The binder covered a thioesterase surface made of an exposed β-strand edge, a neighbouring helix and the loops beside them. The strand offered backbone hydrogen bonds, while the helix mixed nonpolar and charged side chains. The enzyme came from Neisseriaceae, and the sequence shown may be one domain of it.

Target: MQKLEQTLSATVHQTQIRVRGFHVDVYRHVNNARYLEFLEEARWEYFDTAGLTPLLAEAGCGMAVININISYRHSAVFGDDLLIETAFSRVHSRKVEISQTIFLKDTGQTVVQALVTFVAFDEQNNKAVSFPAAILQRFKTLMLHDCIQKNPA

The 65-residue starting minibinder: MIEFSASGITISIRKSKDDKDRDRDFDGYVIDANIDLPIGSSDAYKKMLELMDELNDEIYRLISQ

The binder's third strand paired with the target's strand edge, and its helix lay across the target's helix and adjoining loop. All structures were computed, and calculation rather than measurement decided whether a mutation strengthened, weakened or maintained binding. Each candidate was compared with the parent sequence, the best design up to that point.

## Candidate 1

D18N, A33V and M52K were predicted to destabilize the complex. The binder's helical M52 had rested against target A33 and L36, whereas lysine retained only the alanine contact, suggesting that charge suited this nonpolar patch poorly. On the strand, V33 paired with target I70 instead of I68, and loop residue 18 remained outside the interface. Binder D53 also lost its salt bridge to target R34.

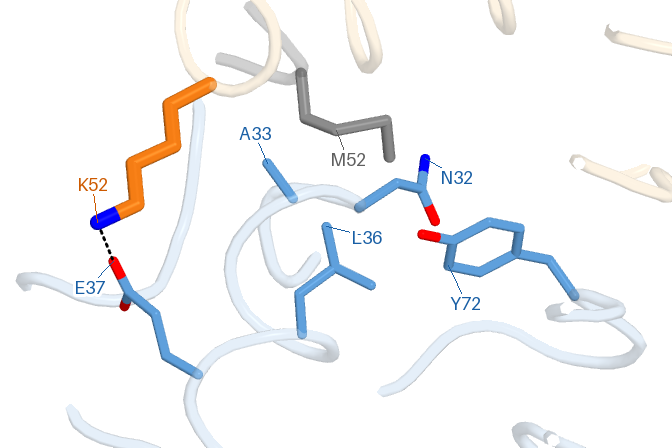
M52K is shown with the old side chain gray, the new one orange, and target residues including A33 and L36 blue. Dashes in these pictures mark polar contacts in a single prediction; the discussion ignores those that don't recur across predictions.

## Candidate 2

Two helix mutations, M52Q and D57P, also lowered predicted stability. Glutamine traded methionine's nonpolar contacts for a hydrogen bond to target N31, while proline gave up the aspartate's bond to target Y27, and the binder shifted. Lost packing and proline's tendency to disrupt helices could both have contributed.

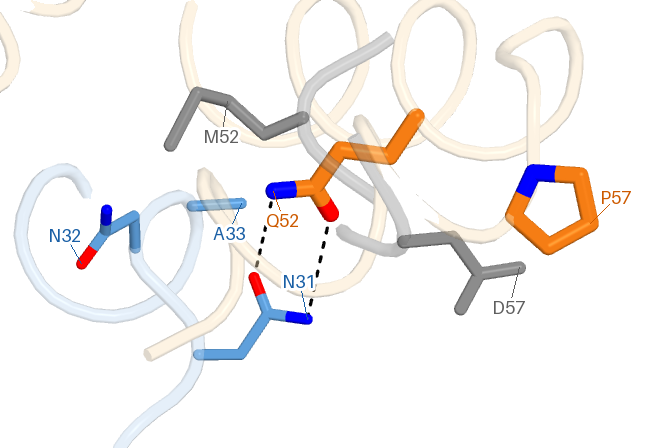
M52Q and D57P appear near target N31, N32 and A33, with the old binder laid onto the new pose.

## Candidate 3

Strong destabilization was predicted for D32E with Y45F. Strand residue D32 had hydrogen-bonded to target N67 and N69, but the longer glutamate only grazed target I70 and S71 in an altered pose. In the helix, F45 still touched target E40 but lacked the hydroxyl that had reached the backbone of target L36.

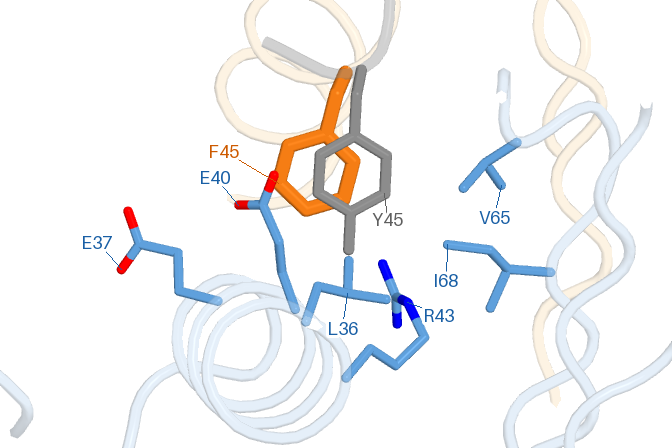
Y45F is drawn with target L36, E40 and V65.

## Candidate 4

I31L, N34Q and D53Y were predicted to destabilize the complex severely. In the parent, strand residue I31 packed against target I70 and Y72, N34 bonded to target N67, and helical D53 engaged target N31 and R34. Tyrosine could not supply the aspartate's charge, but no reliable arrangement emerged to show what replaced these contacts.

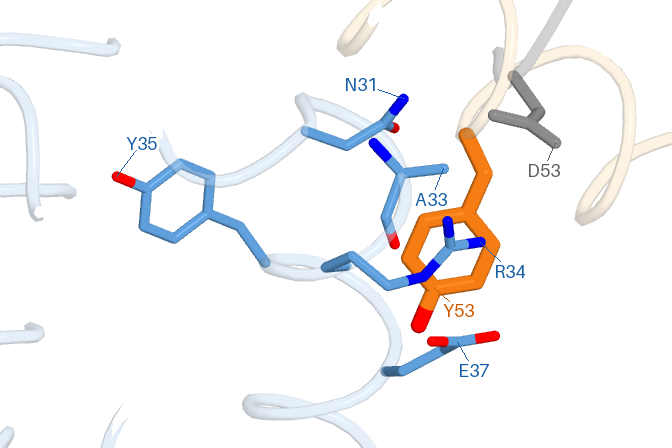
D53Y is overlaid on the parent's pose beside target N31 and R34.

## Candidate 5

Combining I35W with D53K brought a large predicted loss of stability. Tryptophan preserved the backbone pairing with target I66 and touched more of that strand. Lysine found a salt bridge to target E37, yet placed positive charge beside target R34, formerly the aspartate's partner. Repulsion there may have outweighed the added contacts.

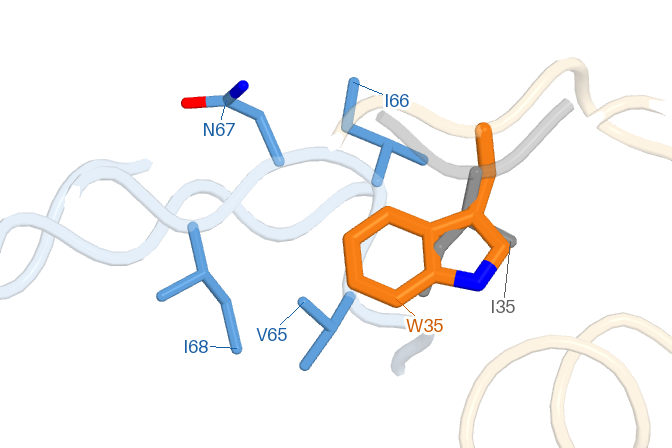
I35W lies alongside target V65, I66, N67 and I68.

## Candidate 6

The set N34K, L37I and I39T was computed to be highly destabilizing. On the parent's strand, N34 had bonded to target N67 and L37 had nestled against target I66 and F121, while loop residue I39 only brushed the surface. The candidate could not be placed with confidence, leaving the cause unresolved.

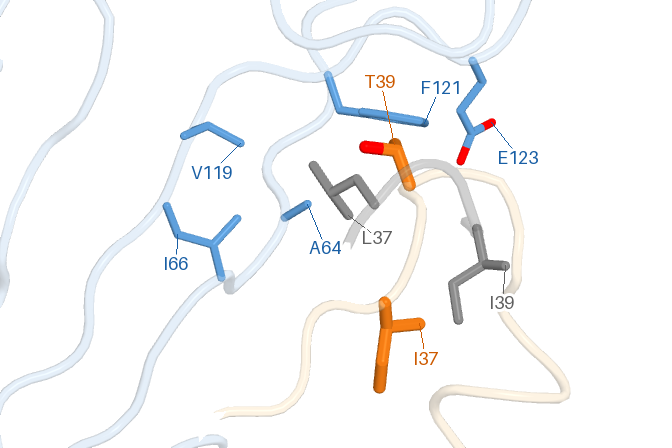
L37I and I39T are superimposed on the parent's pose near target I66, V119 and F121.

## Candidate 7

Predicted stability fell sharply with Y29W, P38V and Y60F. Strand residue Y29 had hydrogen-bonded to target N32, and helical Y60 to target H29, whereas loop residue P38 was peripheral. Removing both tyrosine hydroxyls may have mattered, although the new geometry was too uncertain to tell.

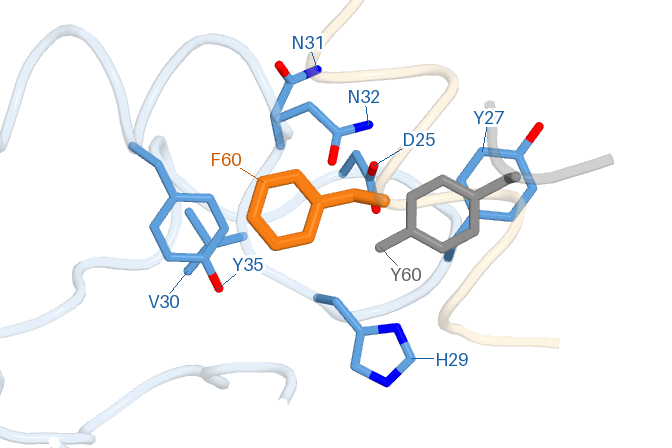
Y60F is set in the parent's pose with target Y27 and H29.

## Candidate 8

Together, D32L, M48H and Y60Q were predicted to destabilize the complex. Leucine on the strand touched target S71 but could not reproduce the hydrogen bonds to target N67 and N69. Along the helix, H48 lost methionine's contact with target L36, and Q60 stayed against target Y27 without bonding to target H29. Each mutation thus surrendered an interaction.

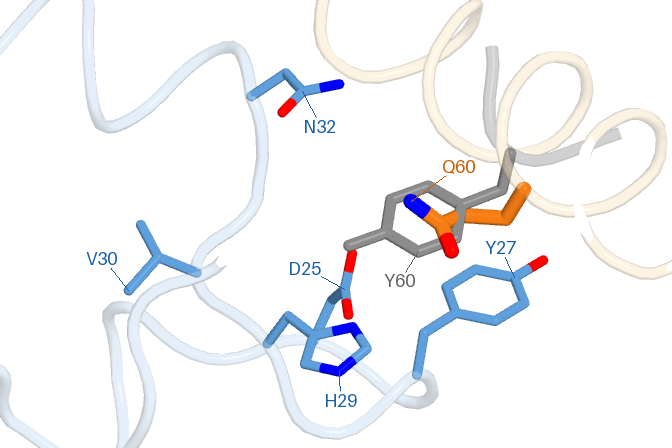
Y60Q appears with target D25, Y27 and H29.

## Candidate 9

S41L and Y45R gave a less stable predicted complex. Loop residue L41 gained contact with target A64, and helical R45 formed a salt bridge with target E40. These gains apparently did not repay the loss of tyrosine's contacts with target L36 and V65, or of hydrogen bonds elsewhere to target N31 and H29.

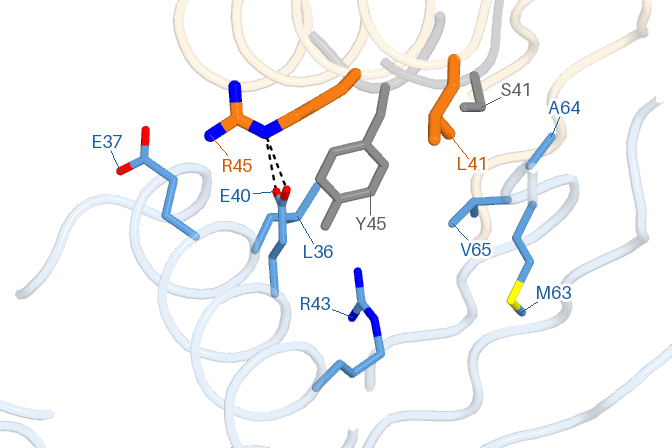
Y45R and S41L are shown with target L36, E40, A64 and V65.

## Candidate 10

A33K with P38I was expected to destabilize the complex greatly, so the starting design remained the parent sequence. Binder A33 had used its backbone to bond with target N67 and I68, while P38 barely reached target N126. A long, charged side chain may have disturbed the strand pairing, but there was no dependable model to inspect.

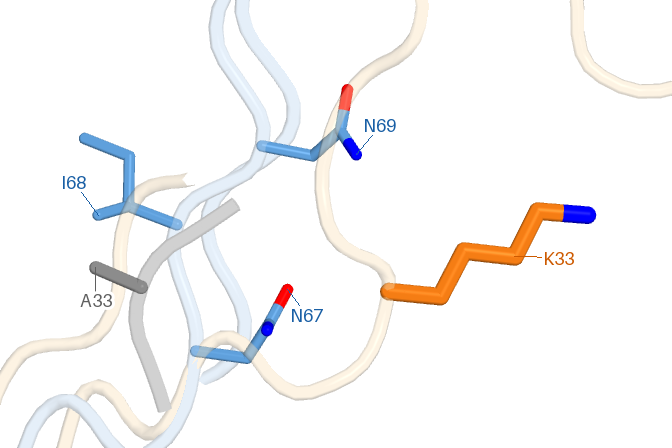
A33K is laid onto the parent's pose beside target N67, I68 and N69.

## Candidate 11

F26Y and I39L were predicted to stabilize the complex, and both loop mutations entered the parent sequence. Tyrosine kept phenylalanine's contacts with target Y72 and R73, extended them to H74 and S75, and hydrogen-bonded to target N32. Leucine settled against target I66, F121 and A128, a nonpolar patch that isoleucine had scarcely reached.

The strand pairing also slid by two residues, so that binder I31 faced target Y72 and binder I35 faced target I68. Neither mutation could be credited alone.

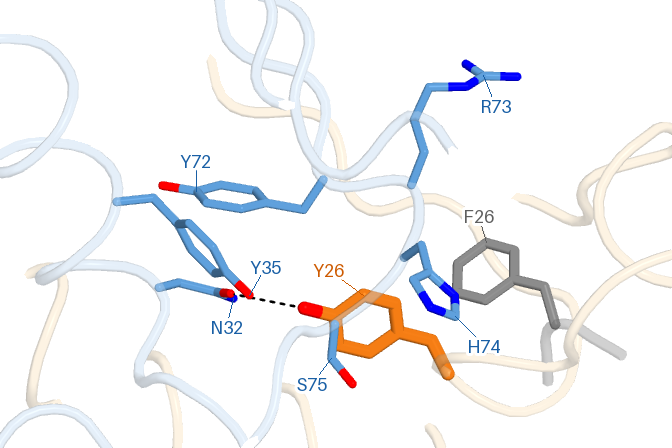
F26Y is drawn with target N32, Y72, R73, H74 and S75, with the old binder laid onto the new pose.

## Candidate 12

For D25S, G40S and N56H, the prediction was pronounced destabilization. Loop residue S25 lost the aspartate's hydrogen bond to target S75, and binder position 40 remained marginal. Helical H56 bonded to target D25 and N31 but lacked asparagine's bond to the backbone of target N32. The binder moved, its Y29 again pairing with target Y72, perhaps to accommodate the bulkier histidine.

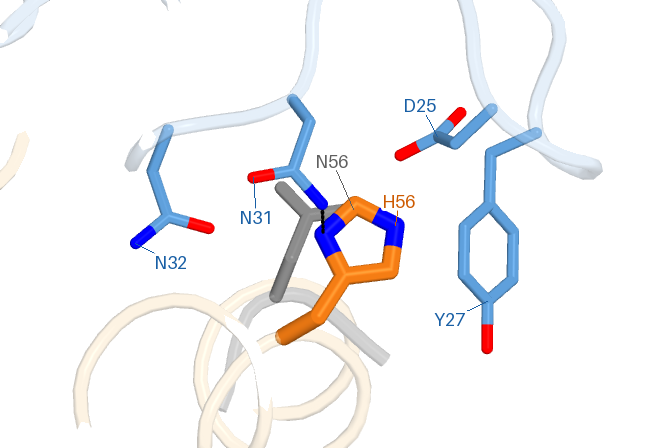
N56H sits among target D25, Y27, N31 and N32.

## Candidate 13

The strand mutations I35E and D36L were predicted to be strongly destabilizing. Binder I35 had packed against target L36 and I68, and binder D36 had hydrogen-bonded to target N67. No trustworthy pose resulted, but exchanging nonpolar and charged character plausibly mismatched both sites.

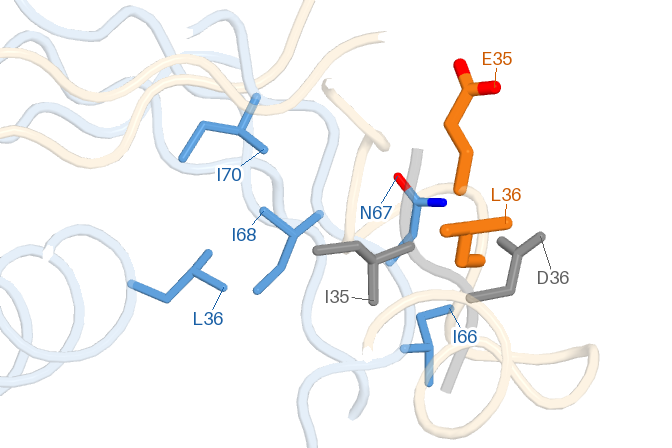
I35E and D36L are overlaid on the parent's pose near target L36, N67 and I68.

## Candidate 14

A steep drop in computed stability followed D32L, N56Q and Y60T. The original residues had hydrogen-bonded to target S71 from the strand, and to target D25, N32 and H29 from the helix. Such bonds depend on polarity and reach, although the candidate's uncertain placement concealed which were lost.

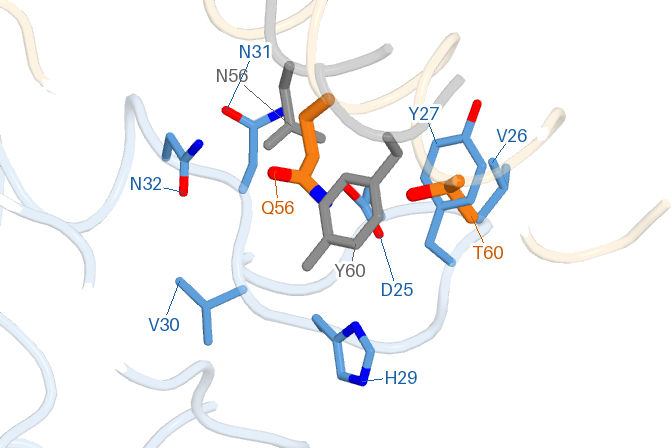
N56Q and Y60T are placed in the parent's pose with target D25, Y27, H29 and N32.

## Candidate 15

D19E, Y45F and D53S were predicted to destabilize the complex substantially. Loop residue D19 had no persistent partner, while helical Y45 touched target E40 and D53 engaged target N31 and R34. The model gave no reliable pose, but serine could not form the salt bridge, making that loss one plausible cause.

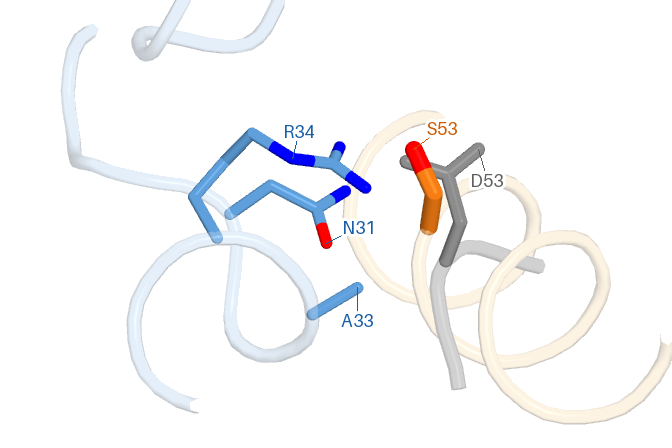
D53S is superimposed on the parent's pose beside target N31, A33 and R34.

## Candidate 16

The loop mutations D23E, D25S and D27G were predicted to stabilize the complex and were carried forward. Binder positions 23 and 25 gave up hydrogen bonds to target H74 and S75, and position 27 made no lasting contact before or after. However, the binder's unchanged R24 gained backbone pairing with target S75 and a salt bridge to target D80. A less acidic, more flexible loop may have freed this arginine to engage.

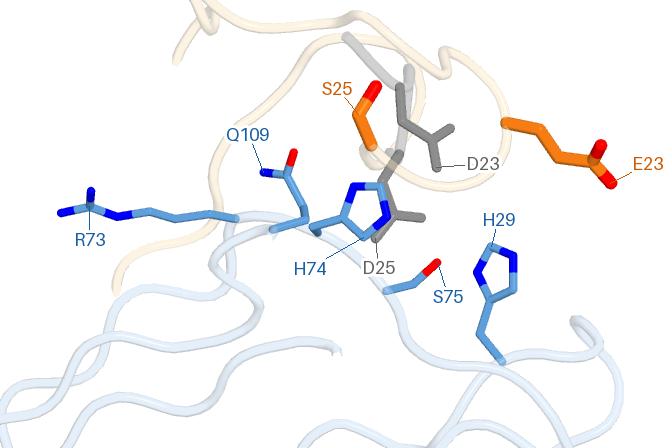
D25S and D23E appear near target H29, R73, H74 and S75.

## Candidate 17

With A33W, Y45H and D53E, the complex was predicted to be far less stable. Tryptophan kept the strand pairing and added packing against target I70 and Y72, but binder I35 lost its packing against target L36 and I68, possibly displaced by the added bulk. In the helix, H45 left target E40, while E53 retained the salt bridge to target R34 without the bond to N31.

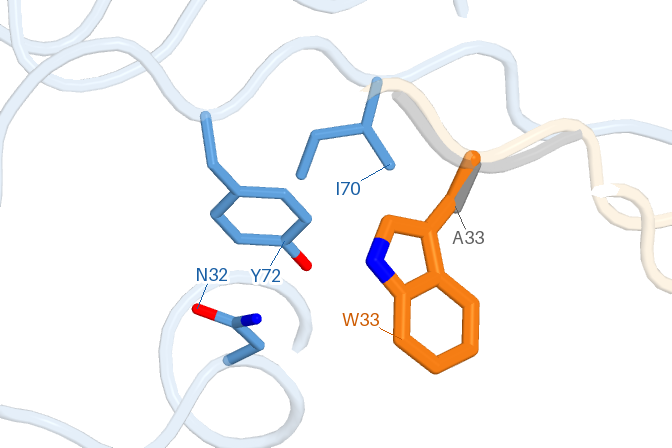
A33W is shown with target N32, I70 and Y72.

## The resulting design

Candidate 16 was the best overall. Carrying D23E, D25S, F26Y, D27G and I39L, it was predicted to form a far more stable complex than the starting design.

Its sequence: MIEFSASGITISIRKSKDDKDRERSYGGYVIDANIDLPLGSSDAYKKMLELMDELNDEIYRLISQ

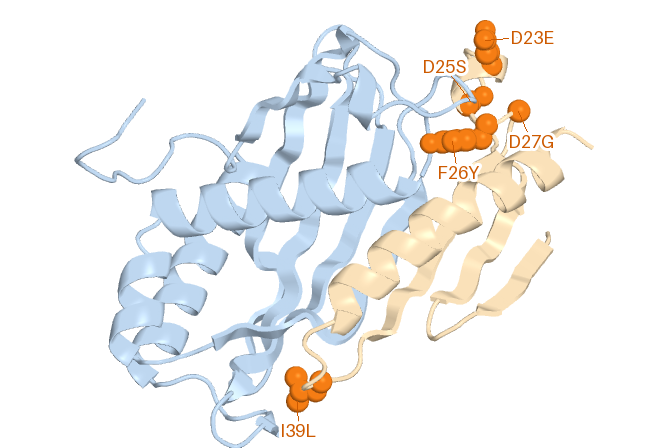
The whole final complex shows the target in pale blue, the binder in pale orange, and side chains differing from the start as orange spheres.

The predictions favored a binder strand whose positions 31, 33, 35 and 37 paired with target Y72, I70, I68 and I66. It combined nonpolar I31, I35 and L37 with a small A33 and hydrogen-bonding D32, N34 and D36. The flanking loops did best with aromatic Y26, aliphatic L39 against target F121, and R24 able to reach target D80.

On the binder's helix, they favored nonpolar M48, L49 and M52 around target L36, aspartate at 53 for target N31 and R34, short polar residues at 56 and 57, and tyrosines at 45 and 60. Because mutations always came in groups, these individual preferences remained inferences. The predictions argued against charge on nonpolar patches, lysine beside target R34, proline within the helix, bulk at binder position 33, and new contacts bought at the expense of established hydrogen bonds.